Biochemist: The target is an adhesin from Erwinia, possibly just one domain of it, and the binder is an antibody Fv.

Target: MIRKIVAFALMATTLSPALAALQCGPFKLEPRQDGTIFVNGIKPEKQTMTYSGKKGDSKNVAYHLLVKNSKAPGMLSLDHIYHNGTATLKAEIVRTSSSQIKLTGYYDCEKVD

Starting Fv: VH: EVQLQQSGPVLVKPGASVKISCKASGYTNTIYTIHWVRQSNGKSLEWIGRIIFANGSTSYKHNFKDKASLTVDKSSSTAYMELHSLTSEDSAVYYCARLRSAYWGQGTTLTVSS VL: QAVVTQESALTTSPGETVTLTCRSSTGADFLLLSYNWVQEKPDHLFTGLIAGTSNRVPGVPARFSGSLIGDKAALTITGAQTEDEAIYFCALDDNFQYVFGGGTKLTVL

Predicted structure:
Amino acid sequence: MIRKIVAFALMATTLSPALAALQCGPFKLEPRQDGTIFVNGIKPEKQTMTYSGKKGDSKNVAYHLLVKNSKAPGMLSLDHIYHNGTATLKAEIVRTSSSQIKLTGYYDCEKVD
Amino acid sequence: EVQLQQSGPVLVKPGASVKISCKASGYTNTIYTIHWVRQSNGKSLEWIGRIIFANGSTSYKHNFKDKASLTVDKSSSTAYMELHSLTSEDSAVYYCARLRSAYWGQGTTLTVSS
Amino acid sequence: QAVVTQESALTTSPGETVTLTCRSSTGADFLLLSYNWVQEKPDHLFTGLIAGTSNRVPGVPARFSGSLIGDKAALTITGAQTEDEAIYFCALDDNFQYVFGGGTKLTVL
Repeated sequence: MIRKIVAFALMATTLSPALAALQCGPFKLEPRQDGTIFVNGIKPEKQTMTYSGKKGDSKNVAYHLLVKNSKAPGMLSLDHIYHNGTATLKAEIVRTSSSQIKLTGYYDCEKVD
Repeated sequence: EVQLQQSGPVLVKPGASVKISCKASGYTNTIYTIHWVRQSNGKSLEWIGRIIFANGSTSYKHNFKDKASLTVDKSSSTAYMELHSLTSEDSAVYYCARLRSAYWGQGTTLTVSS
Repeated sequence: QAVVTQESALTTSPGETVTLTCRSSTGADFLLLSYNWVQEKPDHLFTGLIAGTSNRVPGVPARFSGSLIGDKAALTITGAQTEDEAIYFCALDDNFQYVFGGGTKLTVL
């Protein structure tokens, strides 16, 4: 029995860029096989996806993540954007009132070697 | 192991331009960024700018925006920094680096002397 | 523009734990700040140690760790060795740009 049907589920599982970690400023983004993007080891409370370019173009997408802040009370809103072969992250501390200042960070993402 | 190999030392007169190369080797990942940093006489480091290999996208510190021009040649895995309108204040050691890794180039000494 | 401040010099001994600190002029948003740590040894030998405040770069000895302590980034060397005598720079990752501190000279006697 020589036919390795393992190659059948094949290319996606062994070549999964979704297993590659990206460092985006203070945030390490780790996609899992089910498509969930863990942030510094924390599963997001909410994850949605939109197109950052032409609709249906899977190479230009934005992931919208809501994740608990591990270092202070509250939530972080993360926009993780793939566009034209690059990846960036916008992080925002979720405000609980309109009188709070908007606190944002912007980072390039890079694969960790 | 990844290596960043820079071009050799340069001696030029004020007003000249120079192009410094940074060849990345021993790496197969296409998602990476080359940063350029200089260390002037003494100890301080100045971040100049960075370039993303995948699309050539650049970002510069404001005071270097007219001084430096960053480019890449993806086929040779080489990043370049061109420095314009040089003065003696531009004399420094210039480094290319991947700031999210251990890897820094060996440095390129630039001397601008009348 | 943020200003990044480090101790100018520290002295430690082999086997001791030493902590180097790095502070930006904007303490209010330290949760969104990101710091890298870089070691300079003689002959212009620069090596990245820590990325993203706390992530040890692959190949860096486990005695090096990065953290936040209050509003400061910290590089901790647990069990310092004589070869750790070097200059240590922190770099703040700020809106797609970096700002370096002045560097800390660590002496190991």

Where do they meet?

Structural biologist: On a patch of strands and loops. The light chain covers a largely hydrophobic area around target Phe27, Ile93 and Tyr107, while heavy-chain arginines face the acidic target residues Asp108, Glu110 and Asp113. Every structure and outcome here is computed, and none is measured. Numbering is sequential along each chain; I call binder residues heavy or light, and the rest are the target's.

Biochemist: Would the Fv bind better or worse after heavy Ser101Ala and light Ser34Lys?

Structural biologist: Far worse, by prediction. Light Ser34 in CDR-L1 rests against Gly25 and Pro26, while heavy Ser101 in CDR-H3 only grazes Asp113. Lysine may be too long for light 34, but the mutant has no reliable pose and either change could be responsible. The start remains the running best.

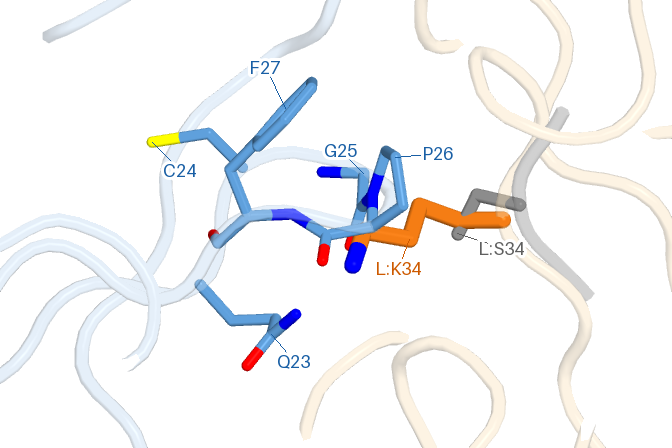
Light Ser34Lys laid onto the earlier pose near Gly25 and Pro26, with the old side chain gray, the new one orange and target residues blue. Only one of the repeated predictions is pictured each time, with dashes for its possible hydrogen bonds; the text goes by what most predictions agree on, which may be fewer bonds.

Biochemist: Does it bind better with light Ser34Thr and light Phe96Tyr?

Structural biologist: No, it is predicted to be far worse, so neither stays. Light Phe96 in CDR-L3 lies against Thr88, Tyr106, Tyr107 and Asp108. An extra hydroxyl there, or an extra methyl beside Gly25 and Pro26, might crowd the interface, though there is no trustworthy pose to check.

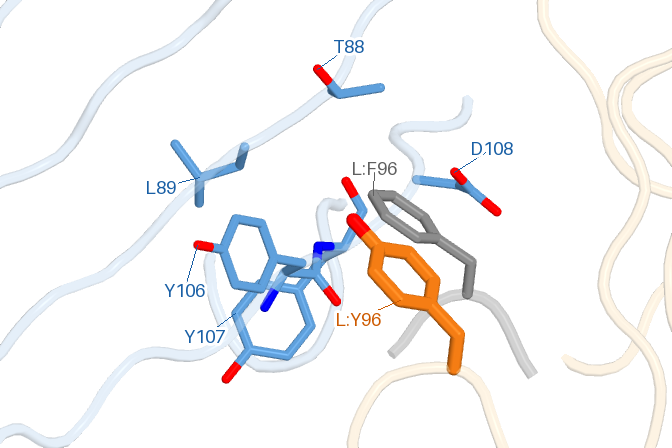
Light Phe96Tyr beside Thr88, Tyr106, Tyr107 and Asp108.

Biochemist: How would you tag light Asp29Pro with light Phe96Arg: better, worse or tie?

Structural biologist: Better, as modelled. Light Arg96 still lies along Tyr106 and Tyr107 and adds a salt bridge to Asp108. Light Pro29 in CDR-L1 reaches Ile93 as well as Leu103. Both plausibly suit their surroundings, a positive charge by an acid and a nonpolar ring by aliphatic side chains. The pair enters the running best.

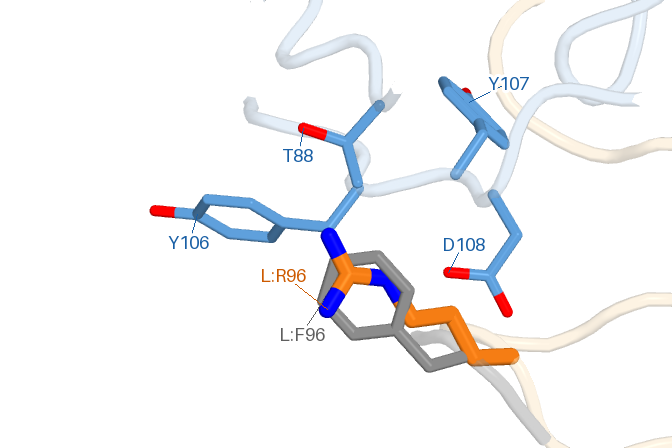
Light Phe96Arg with Tyr106, Tyr107 and Asp108.

Biochemist: Would binding be better or worse after light Leu32Phe and light Gly52His?

Structural biologist: Worse, the prediction says. Light Phe32 touches more of the target, including Phe27 and Ala91, but loses Ile93. Light His52 in CDR-L2 hydrogen-bonds to the Gly25 backbone, which glycine hardly reached. Meanwhile, heavy Ile31 and heavy Arg98 lose their bonds to the Lys111 backbone, so the bulk may unsettle the other chain. Both changes are dropped.

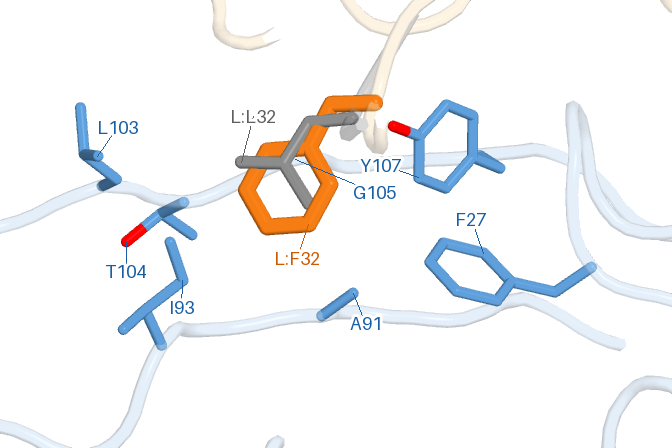
Light Leu32Phe among Phe27, Ala91, Ile93 and Leu103.

Biochemist: Is binding better with light Leu33Trp and light Asp93Leu?

Structural biologist: No, it is expected to be worse. Both positions stay marginal, light 33 near Pro26 and light 93 near Gly25 and Tyr107. The cost may be indirect, since light Pro29 loses Ile93 and hydrogen bonds to the Gly25 and Lys111 backbones disappear. The running best stands.

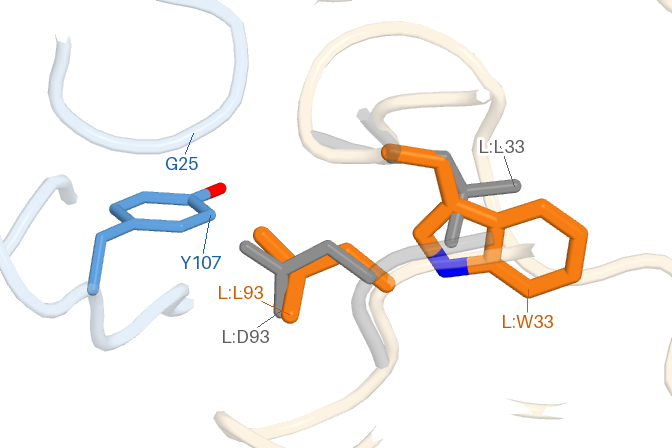
Light Asp93Leu and light Leu33Trp with Gly25 and Tyr107.

Biochemist: Better, worse or tie for light Asp93Trp alone?

Structural biologist: A predicted tie. This CDR-L3 tryptophan leans on Tyr107 and hydrogen-bonds to the Tyr106 backbone, and light Asn95 gains contacts too. However, light Ser34 loses its bond to Gly25 and its packing against Pro26. Gains and losses may cancel, and the change is not kept.

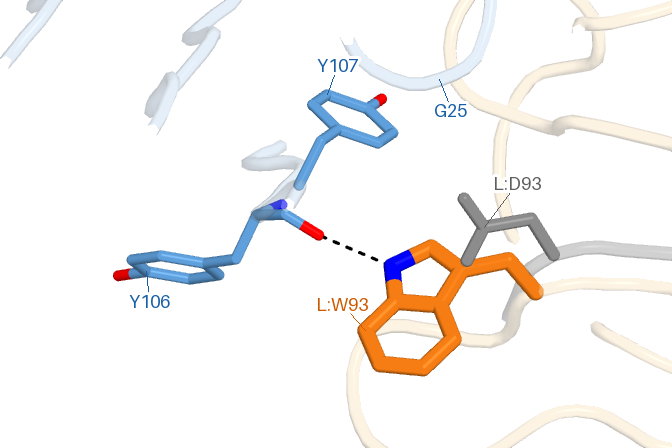
Light Asp93Trp near Gly25, Tyr106 and Tyr107.

Biochemist: Would it bind better or worse after light Pro58Leu?

Structural biologist: Neither; modelled binding is similar. The proline in CDR-L2 meets Val112 and Asp113 at the end of the target chain, and leucine keeps only Asp113. That Val112 contact seems to matter little. Proline stays.

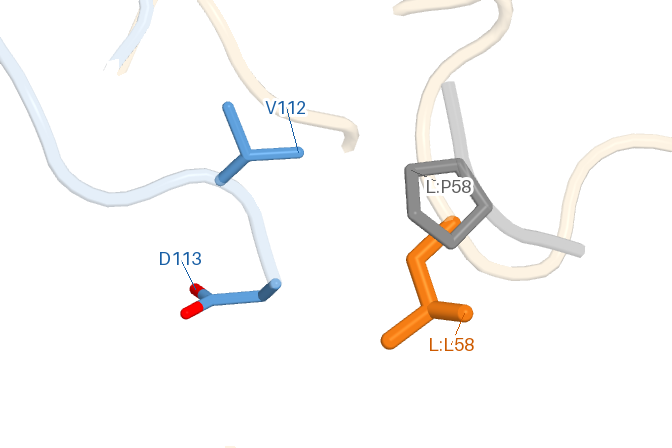
Light Pro58Leu beside Val112 and Asp113.

Biochemist: Does it bind better with heavy Thr33Asn and heavy Ile52His?

Structural biologist: Yes, better in the prediction. Heavy Thr33 in CDR-H1 only brushes Glu110, whereas asparagine hydrogen-bonds to both Asp108 and Glu110; its amide is a good donor for carboxylates. Heavy His52 in CDR-H2 sits on Thr86 as isoleucine did. The new bonds are a likely explanation, but the changes come together, and both are carried forward.

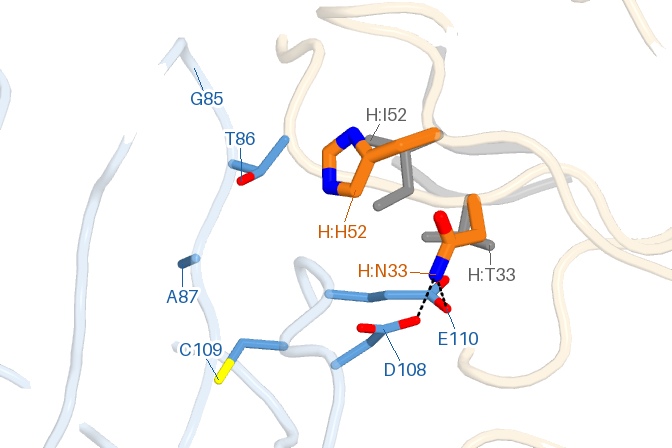
Heavy Ile52His and heavy Thr33Asn with Thr86, Asp108 and Glu110.

Biochemist: Which tag fits heavy Ile31Leu: better, worse or tie?

Structural biologist: Tie, as computed. Leucine adds contact with Leu22 and Thr86, to no evident benefit. Both residues make the same backbone-to-backbone bond with Lys111, which may be this position's main job. Isoleucine is retained.

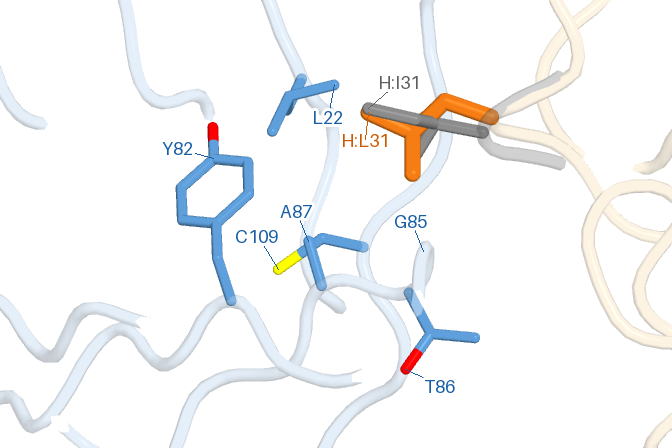
Heavy Ile31Leu near Leu22, Tyr82 and Thr86.

Biochemist: Would the Fv bind better or worse after light Leu32Gly and light Pro58Tyr?

Structural biologist: Worse, according to the prediction. Light Leu32 nestles against Ile93, Leu103 and Thr104 and bonds through its backbone to Tyr107; glycine gives all that up. Light Tyr58 gains a backbone bond to Asp113, but the pose shifts and heavy Asn29 and heavy Ile31 lose their contacts with Lys111. I suspect the missing hydrophobic anchor, though the pair leaves that open. Neither stays.

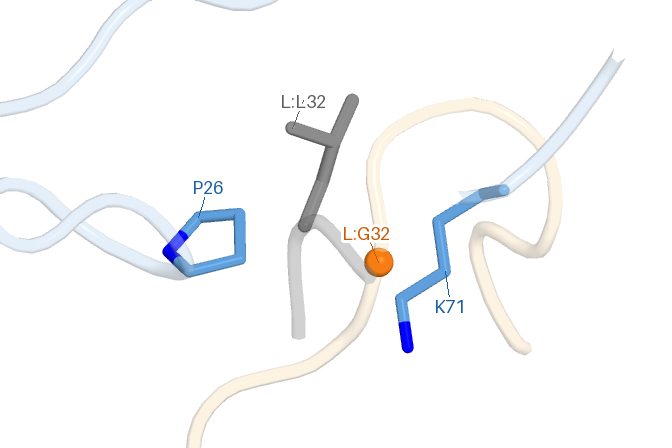
Light Leu32Gly near Pro26 and Lys71, with the old binder laid onto the new pose.

Biochemist: Does light Leu31Val give better binding?

Structural biologist: Yes, predicted binding improves. Leucine only skims the surface, while valine settles against Phe27, Asn69, Lys71 and Leu76. The shorter, beta-branched side chain apparently fits more closely, even though light Leu32 lets go of Ile93 and Leu103. Heavy Arg100 also gains a bond to the Asp108 backbone. This single change joins the running best.

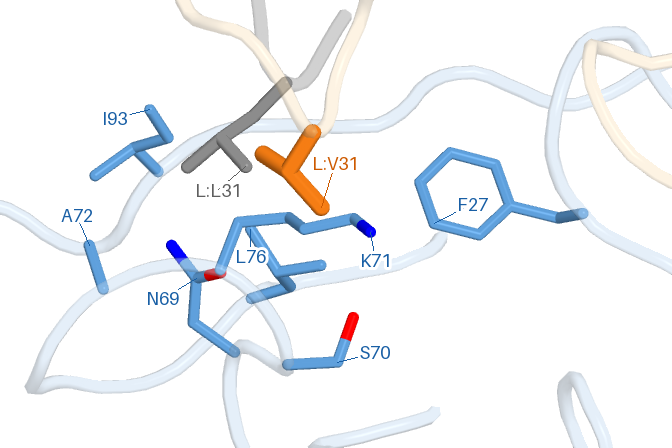
Light Leu31Val among Phe27, Asn69, Lys71 and Leu76.

Biochemist: And heavy Ser101Thr: better, worse or tie?

Structural biologist: The prediction is a tie. Serine grazes Asp113, and threonine merely extends that glancing contact to Lys111 and Val112. The added methyl seems to find nothing to grip, so serine remains.

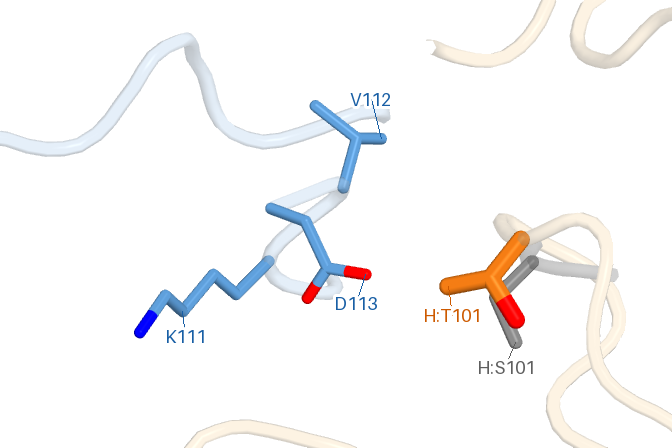
Heavy Ser101Thr near Lys111, Val112 and Asp113.

Biochemist: Would it bind better or worse after heavy Asn29Trp and heavy Arg98Lys?

Structural biologist: Neither; it is expected to be similar. Heavy Trp29 loses the contact asparagine had with Lys111. Heavy Lys98 drops arginine's bond to the Lys111 backbone but keeps the salt bridge to Asp113, so positive charge may be enough there. The running best is unchanged.

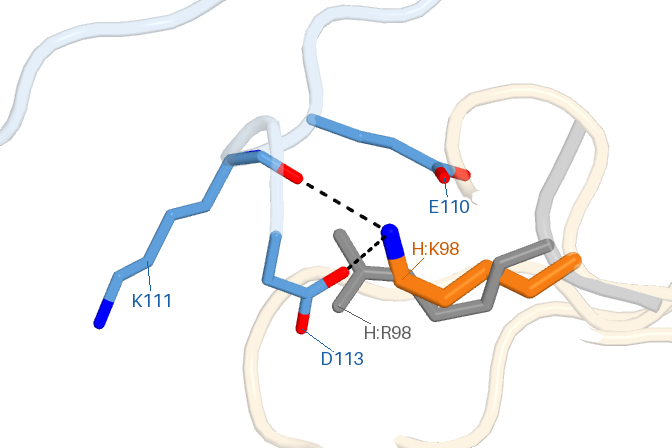
Heavy Arg98Lys with Glu110, Lys111 and Asp113.

Biochemist: Does it bind better with heavy Arg100Ile and light Asn55Tyr?

Structural biologist: Yes, computed binding is better. Heavy Ile100 still rests on Glu110 but gives up arginine's salt bridge to it and the bond to the Asp108 backbone. In CDR-L2, light Tyr55 trades a hydrogen bond with Gln23 for packing across Gln23 and Val112. The broad ring may outweigh the lost polar contacts, though this mutant cannot divide the credit. Both go forward.

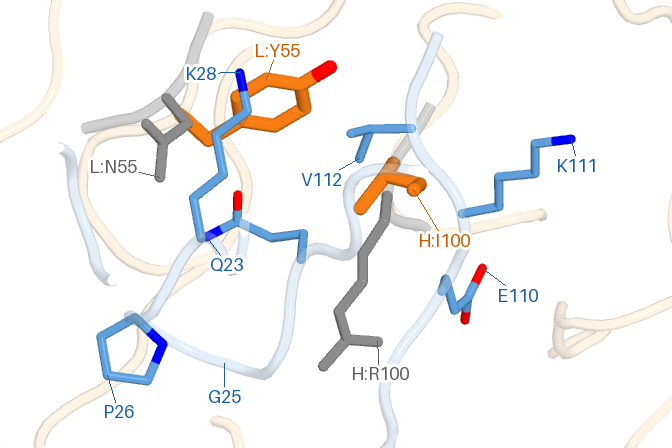
Heavy Arg100Ile and light Asn55Tyr with Gln23, Glu110 and Val112.

Biochemist: How would you tag heavy Ser101Thr and light Asp93Trp together?

Structural biologist: A predicted tie, as each was separately. Heavy Thr101 hardly reaches the target. Light Trp93 again engages Tyr106 and Tyr107, but light Arg96 loses its packing on both, so one residue seems simply to replace another. Neither change is adopted.

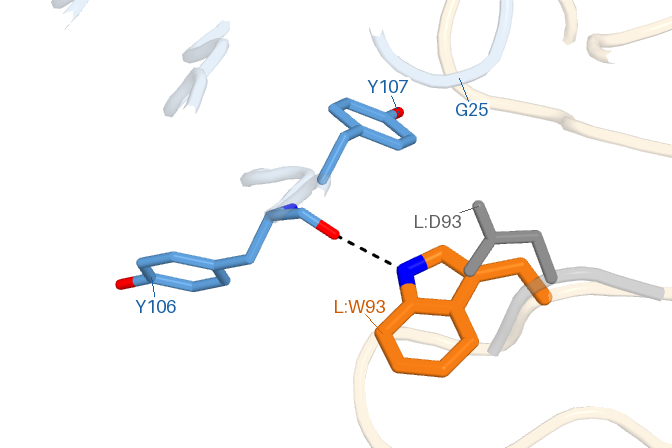
Light Asp93Trp beside Gly25, Tyr106 and Tyr107.

Biochemist: Would binding be better or worse after light Gly52Asp and light Asn95Ser?

Structural biologist: Far worse, as modelled. Light Asp52 presses on Gln23 and Pro26, which glycine only brushed, and hydrogen-bonds to Gln23, while light Tyr55 loses Gln23 and Val112. Light Ser95 swaps packing on Tyr106 for a bond to its backbone. The aspartate may displace light Tyr55, but the serine could contribute too. Both are discarded.

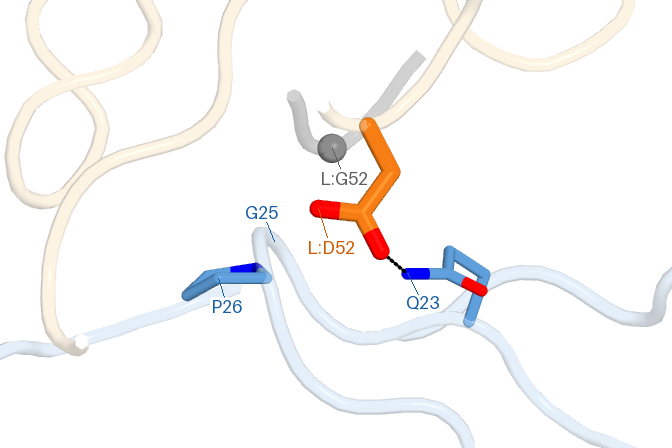
Light Gly52Asp with Gln23, Gly25 and Pro26.

Biochemist: Does it bind better with light Tyr55Asn?

Structural biologist: No, the prediction is worse. Asparagine recovers its hydrogen bond to Gln23 and touches Lys28, but the packing across Gln23 and Val112 is gone. This reversal isolates the position and suggests that covering the surface is worth more than that bond. Tyrosine stays.

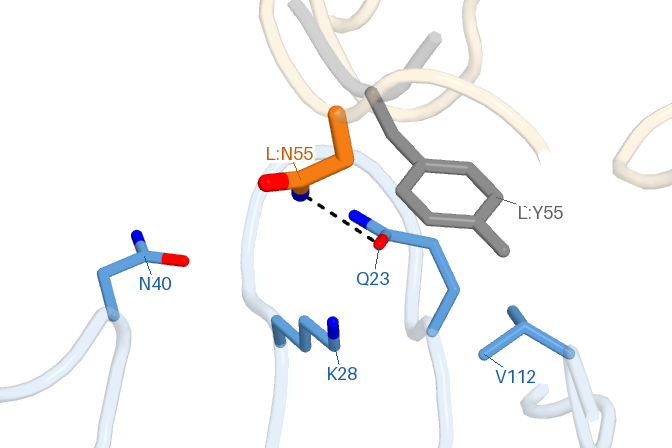
Light Tyr55Asn near Gln23, Lys28 and Val112.

Biochemist: Which design is best overall?

Structural biologist: The one with heavy Thr33Asn, Ile52His and Arg100Ile, plus light Asp29Pro, Leu31Val, Asn55Tyr and Phe96Arg. It is predicted to bind far better than the start, with a confidently modelled interface.

Final Fv: VH: EVQLQQSGPVLVKPGASVKISCKASGYTNTIYNIHWVRQSNGKSLEWIGRIHFANGSTSYKHNFKDKASLTVDKSSSTAYMELHSLTSEDSAVYYCARLISAYWGQGTTLTVSS VL: QAVVTQESALTTSPGETVTLTCRSSTGAPFVLLSYNWVQEKPDHLFTGLIAGTSYRVPGVPARFSGSLIGDKAALTITGAQTEDEAIYFCALDDNRQYVFGGGTKLTVL

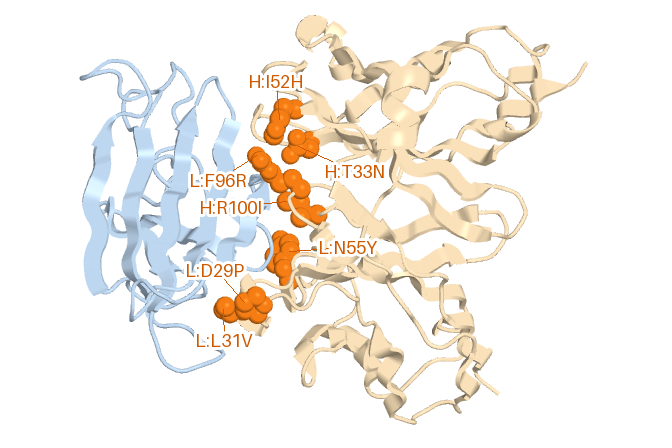
The whole final complex, with the target pale blue, the binder pale orange and side chains that differ from the start as orange spheres.

Biochemist: So what does this target want from a binder?

Structural biologist: The predictions favor modestly sized nonpolar side chains over Phe27, Leu76, Ile93 and Leu103, supplied by light Pro29, Val31 and Leu32, and an aromatic ring at light 55 spanning Gln23 and Val112. Light Val31 and light Tyr55 have the clearest support, since single changes isolate them.

At Asp108 and Glu110, they favor positive charges and hydrogen-bond donors: light Arg96 and heavy Arg50, Asn33 and Arg98, with lysine tolerated at heavy 98. Not every salt bridge is needed, as heavy Ile100 suggests. Backbone bonds from heavy 31 to Lys111 and from light 32 to Tyr107 also look worth preserving.

The predictions argue against enlarging light Ser34 or light Gly52, and against phenylalanine or glycine at light 32, although each warning rests on paired changes. Threonine at heavy 101 and tryptophan at light 93 bring no predicted gain. A new contact is best judged together with whatever it displaces.